The target was an SCP domain-containing protein from the parasitic nematode Haemonchus placei, and the binder was a nanobody of 125 residues.

Target sequence: MYTNDLVWSDEWAKKALDWAKSPEYSENVDPDLVVAGRRLIDNASDKPVWKKILDVLEDQFDEAEAELESLPPGTVYGCSGYMGTRNTKDDYVTAVCLYEKQ

Starting nanobody: QVQLQESGGGLVQAGGSLRLSCAASGGISRRYGMGWFRQAPGKEREFVAASVWIIHSTYYADSVRGRFTISRDNAKNTVYLEMNSLKPEDTAVYYCAARRIGEVDDARPDEDGFWGQGTQVTVSS

The predicted pose of the binder on its target:
Amino acid sequence: MYTNDLVWSDEWAKKALDWAKSPEYSENVDPDLVVAGRRLIDNASDKPVWKKILDVLEDQFDEAEAELESLPPGTVYGCSGYMGTRNTKDDYVTAVCLYEKQ
Amino acid sequence: QVQLQESGGGLVQAGGSLRLSCAASGGISRRYGMGWFRQAPGKEREFVAASVWIIHSTYYADSVRGRFTISRDNAKNTVYLEMNSLKPEDTAVYYCAARRIGEVDDARPDEDGFWGQGTQVTVSS
């Protein structure tokens, strides 16, 4: 287990939220690593939003395991999730973690 | 390889407090959260609280929100459950578990998680 090698940042969590809300926000930040995903939500699902966010992140952490393991101790990061509604019936969840090496 | 060891259970009067500890050995991957579950006699095991440290988040069952606090000591690789305002209905065996973050509140035993042996909490009226 990576026992607190990384340093949580409310500032980077806010950036992660802005990233999750707007695809164009990514042009205004330059993190060293991005772990992000989006998943369409089955409207029949009654899972809480926080579980849907964690489902997305679990898949993305699995895919990025090697990159995450290579982050130096003291790397600063933040995460956020956002549930969006399209003008159709389908909802989606975006989850974003942004990392900056020091 | 991961082993979880609970401690801190006991007998306490209603309105009292207890602090449970769960020490992990062998390390736990970033894809796991750590949490607490409980099982009262004749009932199914139920979720109590979880800490997903990688995303700096905690989650609580509605029945304990505002009374219980989960916390983590990274230097000791230990998670805690501070239980306040205890009620007789909190009487149960409390289990520490490490679960994948997508299943952090799933009480079902399975091969993808790690479970402690449990510690008894008894709240008398």

The site combined a helical face, running from W50 to E69 and mixing hydrophobic and charged side chains, with strand residues Y77 and C79 and the target's N-terminal loop. Residues are numbered sequentially along each chain, not by an antibody scheme.

All structures and changes in binding described here were computed, not measured. Each step made one or two swaps in the template, the best design up to that point, and was judged against it.

## Step 1: V52->D and G102->S

Together, V52->D and G102->S made predicted binding much weaker. In the template, V52 of CDR2 lay against target L54, and the backbone of G102 in CDR3 hydrogen-bonded to target E58. The variant could not be placed reliably on the target. A carboxylate suits a leucine neighbour poorly, and serine needs more room than glycine, so either swap could have been responsible.

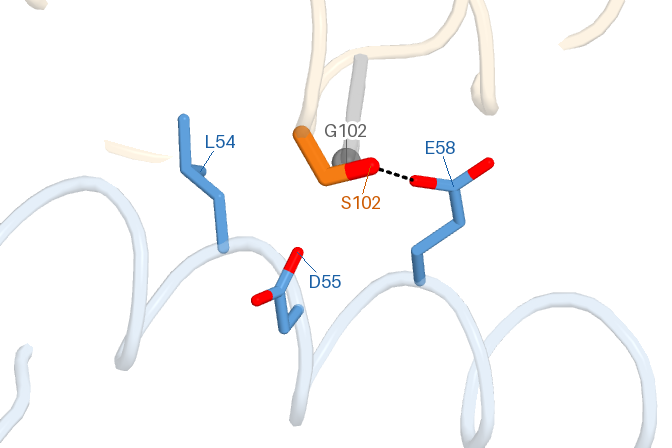
G102->S beside target L54, D55 and E58, with the old side chain in gray, the new one in orange and target residues in blue. Here and below, any dashes link polar atoms that lie close in one sampled model; the discussion ignores those that don't recur across predictions.

## Step 2: D105->N

Were the binder to take on D105->N, the expected result would be a large loss of binding. D105, in CDR3, touched target W50 and K51 and formed a salt bridge with the lysine. With asparagine, no dependable binding arrangement emerged. Since asparagine keeps nearly the same shape without the charge, the salt bridge was probably what mattered.

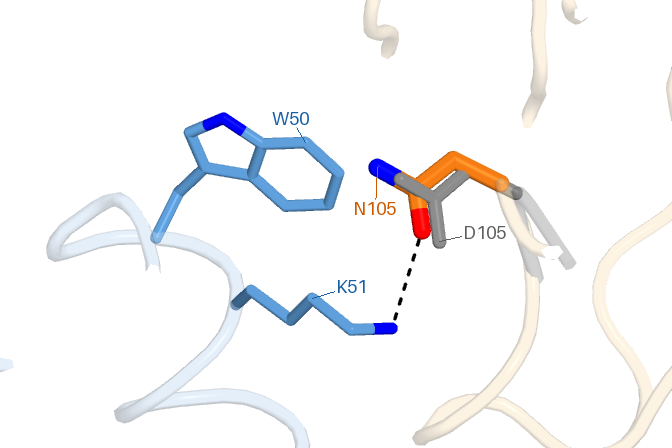
D105->N with target W50 and K51.

## Step 3: D105->M

With D105->M in place, the binder was predicted to underperform the template. Methionine kept no lasting hold on the target, giving up the K51 salt bridge, and binder V104 came away from W50. A new hydrogen bond from the G102 backbone to K51 evidently did not compensate. The contacts did not explain why methionine cost less than asparagine.

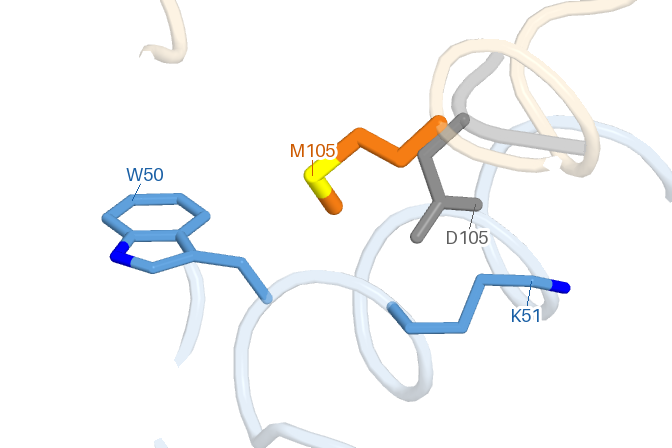
D105->M near target W50 and K51.

## Step 4: H56->Y

Following H56->Y, the binder was predicted to bind the target more weakly. Both histidine and tyrosine at this CDR2 position rested against target W8, but binder W53 lost its contact with target Y2. The larger ring may have nudged the loop out of its fit.

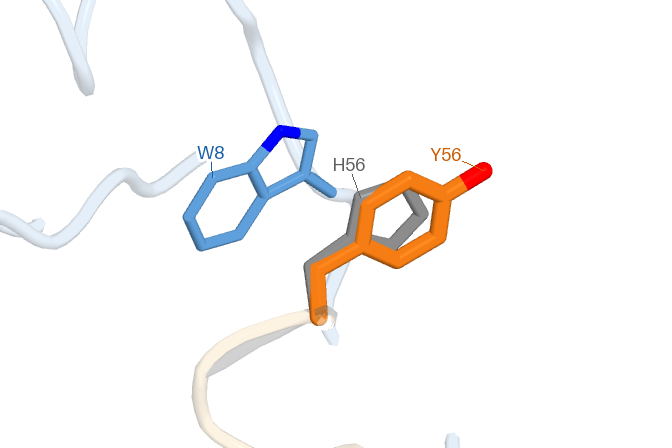
H56->Y beside target W8.

## Step 5: I54->A

Following I54->A, modelled binding to the target was enhanced. Alanine kept what isoleucine had offered in CDR2, namely contact with target F61 and a backbone hydrogen bond to Y77, while binder I101 gained contact with target L54. The extra bulk seemed unnecessary, and trimming it may have let the loops settle closer. This variant became the template.

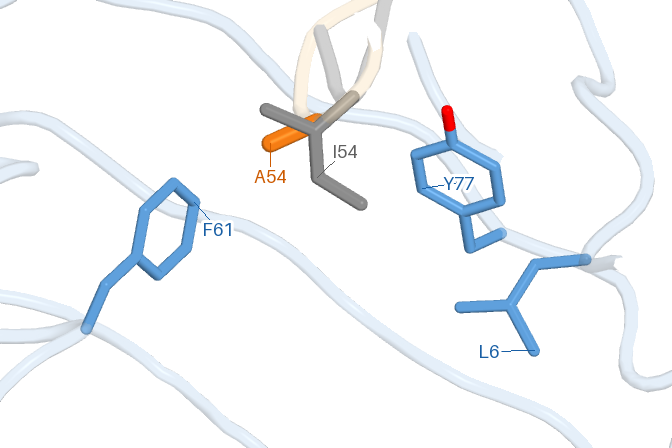
I54->A among target L6, F61 and Y77.

## Step 6: D105->W

Variant D105->W was predicted to be strongly affinity-lowering. Aspartate had touched target W50 and paired with K51, whereas the tryptophan variant had no trustworthy modelled position. Like asparagine and methionine, tryptophan lacks a negative charge, which again pointed to the lysine pairing.

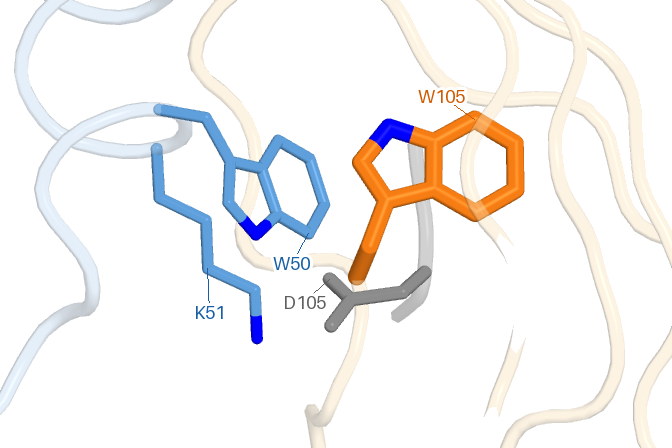
D105->W with target W50 and K51.

## Step 7: G26->P

G26->P made predicted binding weaker. G26, in CDR1, only grazed target M1, and proline made no consistent contact. Further along the loop, R30 lost a hydrogen bond to target N4 and R31 lost its packing against D62. Proline's restricted backbone may have reshaped CDR1 and displaced both arginines.

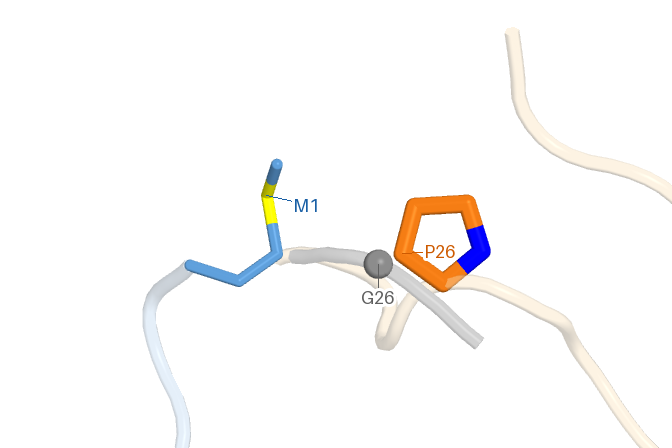
G26->P near target M1.

## Step 8: W53->E

Were the binder to take on W53->E, the computed result would be an improvement in binding. In this template, W53 of CDR2 leaned on target M1 and hydrogen-bonded to Y77 through its backbone. Glutamate kept the hydrogen bond but not the M1 contact, and binder I101 drew away from target L54. These changes did not account for the gain, though they suggested the large ring was dispensable. The swap was carried forward alongside I54->A.

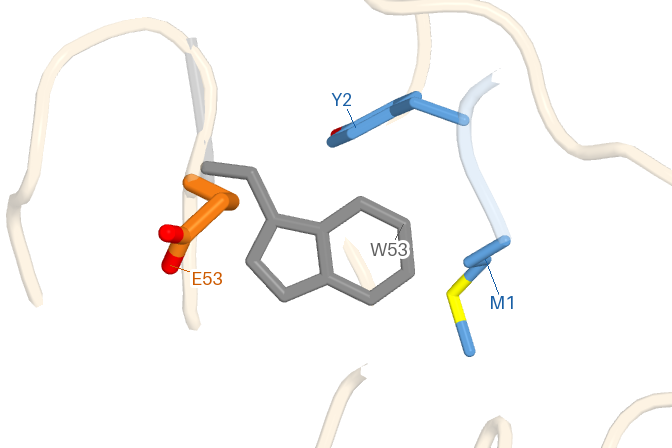
W53->E beside target M1 and Y2.

## Step 9: G102->E

With G102->E in place, the binder was predicted to fall far short of the template. Glycine had offered a backbone hydrogen bond to target E58. Glutamate instead pressed against D55 and E58, bringing like charges together, and binder I55 lost contact with target L57. Both crowding and repulsion were plausible causes.

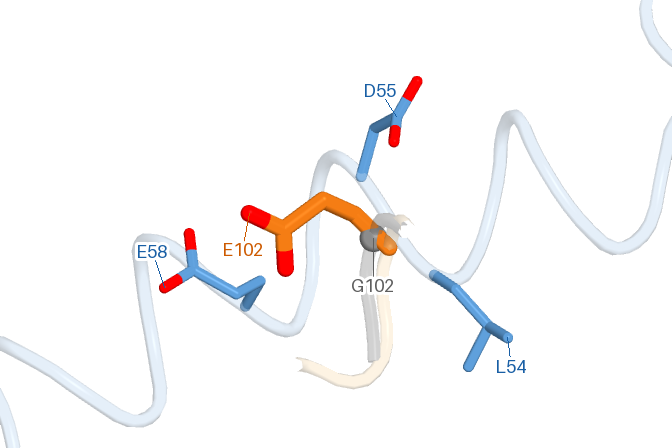
G102->E facing target L54, D55 and E58.

## Step 10: Y32->M and R100->S

Following Y32->M and R100->S, the binder was expected to bind more weakly. Y32 in CDR1 had merely brushed target Y2, a contact methionine did not sustain. R100 in CDR3 had formed salt bridges with target E58 and D62, whereas serine managed only a hydrogen bond to E58. Binder V52 also left target L54, and G102 lost its bond to E58. Removing a positive charge from this acidic patch was the likelier cause, but the swaps were not tested apart.

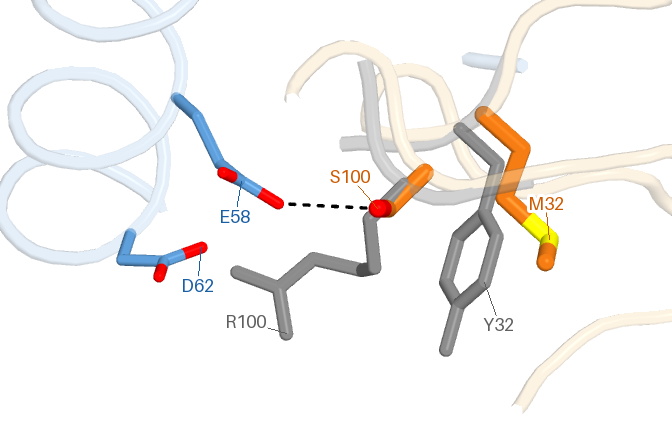
R100->S and Y32->M, with target E58 and D62.

## Step 11: R100->W and I101->L

Following R100->W and I101->L, predicted binding was sharply reduced. Tryptophan still lay against target E58 but could not replace arginine's salt bridges. Leucine kept isoleucine's contacts with L57, E58 and F61 and added L54. Elsewhere, binder R30 reached target F61, while I55 lost packing with L54 and D105 with K51. The missing charge at 100 was a feature shared with step 10, although leucine may also have contributed.

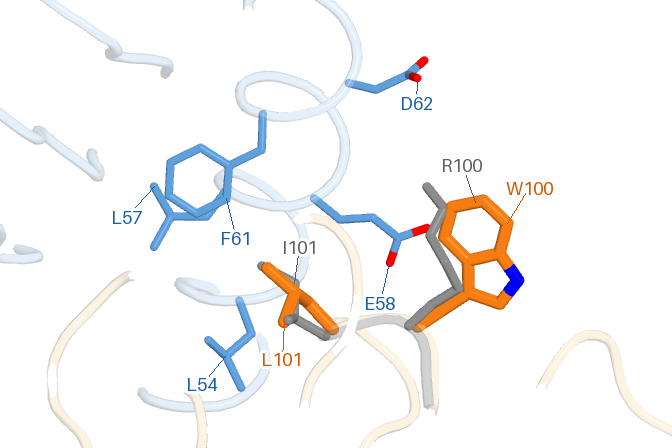
I101->L and R100->W against target L54, L57, E58, F61 and D62.

## Step 12: I55->V and E103->S

The variant with I55->V and E103->S was predicted to be affinity-enhancing. In CDR2, valine kept contact with target L54 and C79 but no longer reached L57 or F61. In CDR3, serine skimmed target E58, as glutamate had. Binder I28 gained contact with target Y2 and a backbone-to-backbone hydrogen bond with T3, and framework V79 met target M1. A smaller residue at 55 may have eased the fit, or removing an acid near E58 may have relieved repulsion. Neither was isolated, and both entered the template.

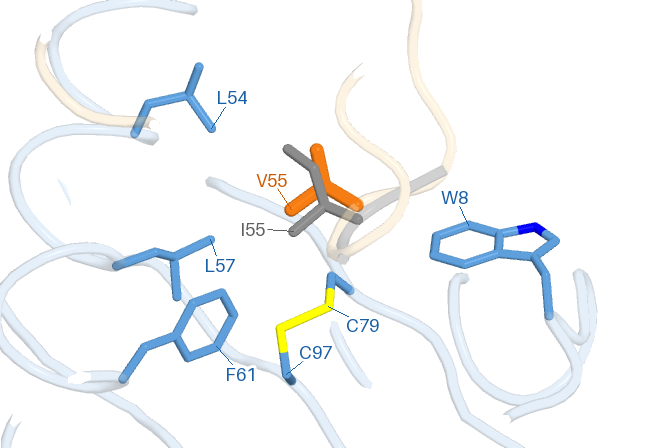
I55->V among target W8, L54, L57, F61, C79 and C97.

## Step 13: R108->E

R108->E made predicted binding essentially no different. Neither residue at this CDR3 position engaged the target consistently, which probably explained why even a charge reversal was tolerated. The template kept its arginine.

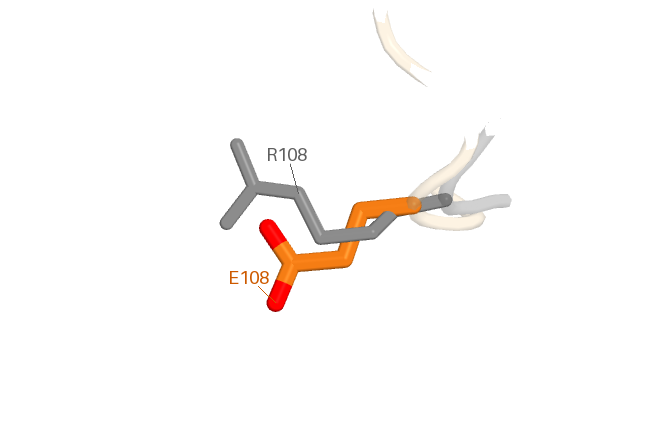
R108->E, with no target residue close enough to be drawn.

## Step 14: G26->A and G102->R

Were the binder to take on G26->A and G102->R, the predicted result would be a large loss of binding. Alanine in CDR1 grazed target M1 just as glycine had. Arginine kept the backbone bond to E58, added salt bridges with target D55, E58 and D59, and hydrogen-bonded to the D55 backbone, while binder V55 gained contact with F61. However, the arginine also came near the like charge of target R39.

So many attractive contacts made the loss hard to explain, and the alanine could not be excluded as a cause. Still, serine, glutamate and arginine at 102 had all appeared in much poorer designs, suggesting that any side chain there was unwelcome.

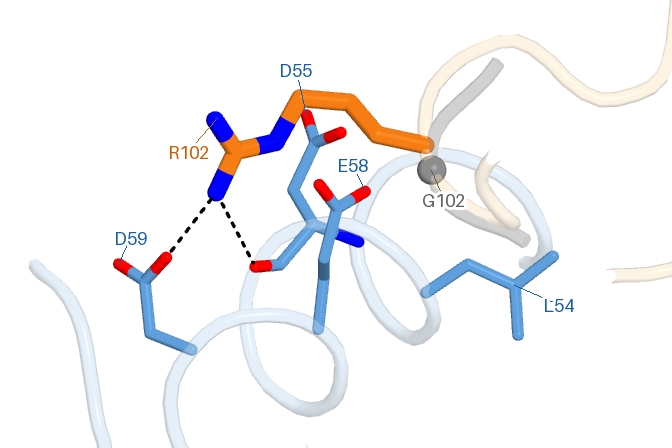
G102->R facing target L54, D55, E58 and D59.

## Step 15: V104->D

With V104->D in place, the binder was predicted to underperform the template by a wide margin. Valine in CDR3 had rested on target W50, whereas aspartate formed a salt bridge with K47. Binder D105 also lost W50, G102 lost its bond to E58, and V79 parted from target M1. The new ion pair apparently could not replace hydrophobic contact with the tryptophan.

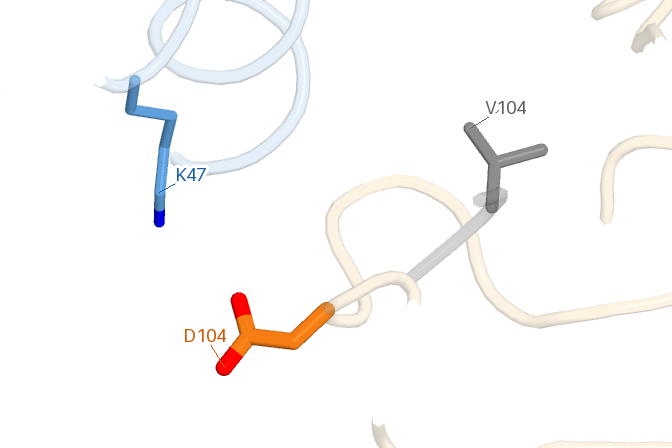
V104->D and target K47, with the old binder laid onto the new pose.

## Step 16: G27->D

Following G27->D, the binder was predicted to bind about as strongly as before. Glycine in CDR1 lightly touched target M1 and T3, and aspartate added a faint contact with Y2. Binder I28 lost its contacts with Y2 and T3, and R30 its hydrogen bond to N4, suggesting that this edge of the interface could rearrange at little cost. The swap was not kept.

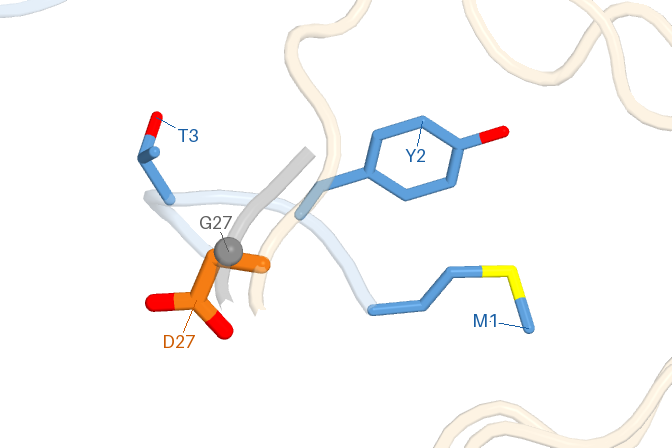
G27->D beside target M1, Y2 and T3.

## Step 17: S51->G and Y59->G

Following S51->G and Y59->G, computed binding was greatly reduced. In CDR2, S51 had only brushed target Y2, but Y59 had lain against W50 and L54. Neither glycine held on to the target, and the binder shifted, losing the I28 bond to T3 and the packing of R100 against E58 and I101 against L57. Removal of the aromatic ring was the more obvious suspect, though added loop flexibility from either glycine could have mattered.

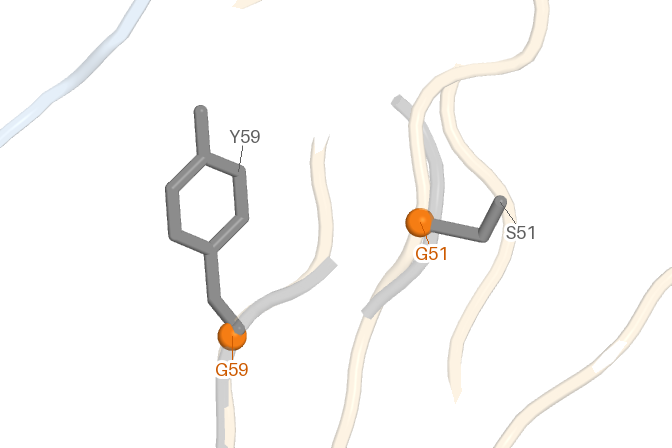
Y59->G and S51->G, with the old binder laid onto the new pose and no target residue close enough to be drawn.

## Step 18: Y59->E

Variant Y59->E was predicted to be strongly affinity-lowering. Without tyrosine against target W50 and L54, no convincing complex was obtained. This lone swap supported the reading that position 59 needed a large hydrophobic surface, which neither glutamate nor glycine supplies.

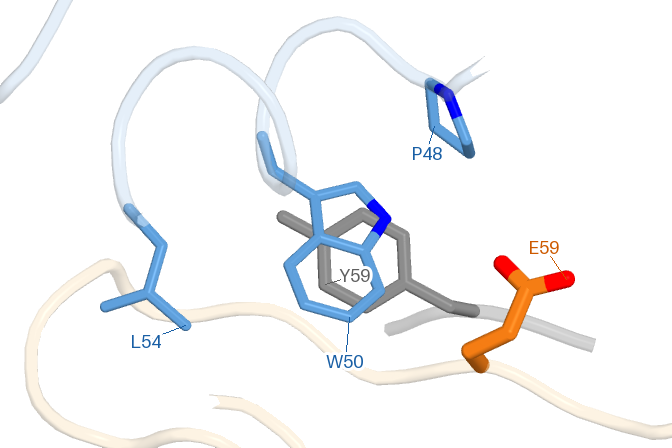
Y59->E near target P48, W50 and L54.

## Step 19: G27->F

G27->F made no appreciable difference to predicted binding. Phenylalanine grazed target M1 and Y2 where glycine had grazed M1 and T3. Binder I28 again lost Y2 and T3, and V79 lost M1. With an acid and an aromatic both tolerated, position 27 appeared peripheral. The template was unchanged.

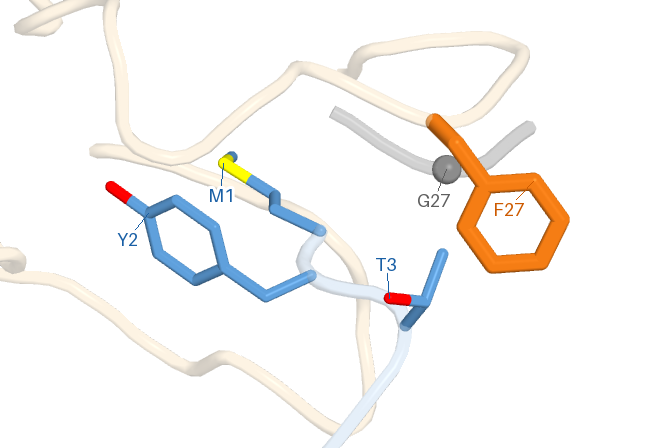
G27->F beside target M1, Y2 and T3.

## The resulting design

The best design was the template from step 12, carrying W53->E, I54->A, I55->V and E103->S. It was predicted to bind far better than the starting nanobody, and its interface was modelled with confidence.

Final nanobody: QVQLQESGGGLVQAGGSLRLSCAASGGISRRYGMGWFRQAPGKEREFVAASVEAVHSTYYADSVRGRFTISRDNAKNTVYLEMNSLKPEDTAVYYCAARRIGSVDDARPDEDGFWGQGTQVTVSS

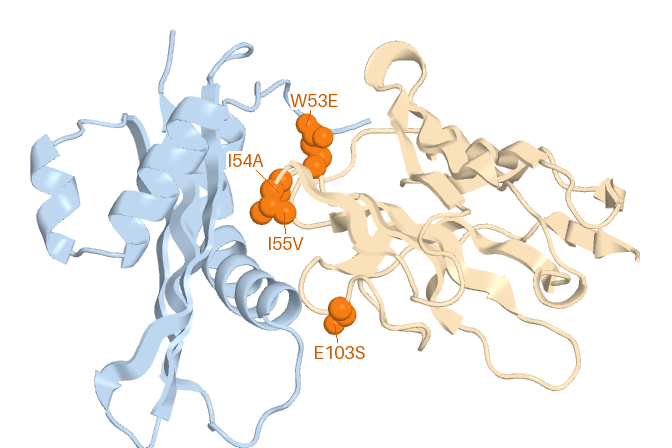
The whole final complex, with the target in pale blue, the binder in pale orange and side chains that differ from the start as orange spheres.

## What the target wanted

The predictions favored hydrophobic cover for the target's helical face, with matching charges beside it. Binder Y59 and V104 covered target W50, Y59 and V52 met L54, and I101 lay across L57, E58 and F61. An aromatic at 59 and a nonpolar residue at 104 were preferred, as an acid at either was very costly. The clearest charge requirement was aspartate at 105, opposite target K51. Arginine at 100, facing E58 and D62, also appeared important, though it was only replaced in paired swaps. Position 102 was best left as glycine, with its backbone bonded to E58.

In CDR2, the predictions favored less bulk: glutamate over tryptophan at 53, alanine over isoleucine at 54, and histidine over tyrosine at 56. Valine at 55 and serine at 103 were supported only as a pair. CDR1 held the target's N-terminal loop through I28 and R30 and reached D62 through R31. Positions 27 and 108 tolerated the swaps tried, while proline at 26 was disfavored. Above all, the predictions argued against trading away the W50 contacts or the K51 pairing, and designs that gained salt bridges elsewhere still fared much worse.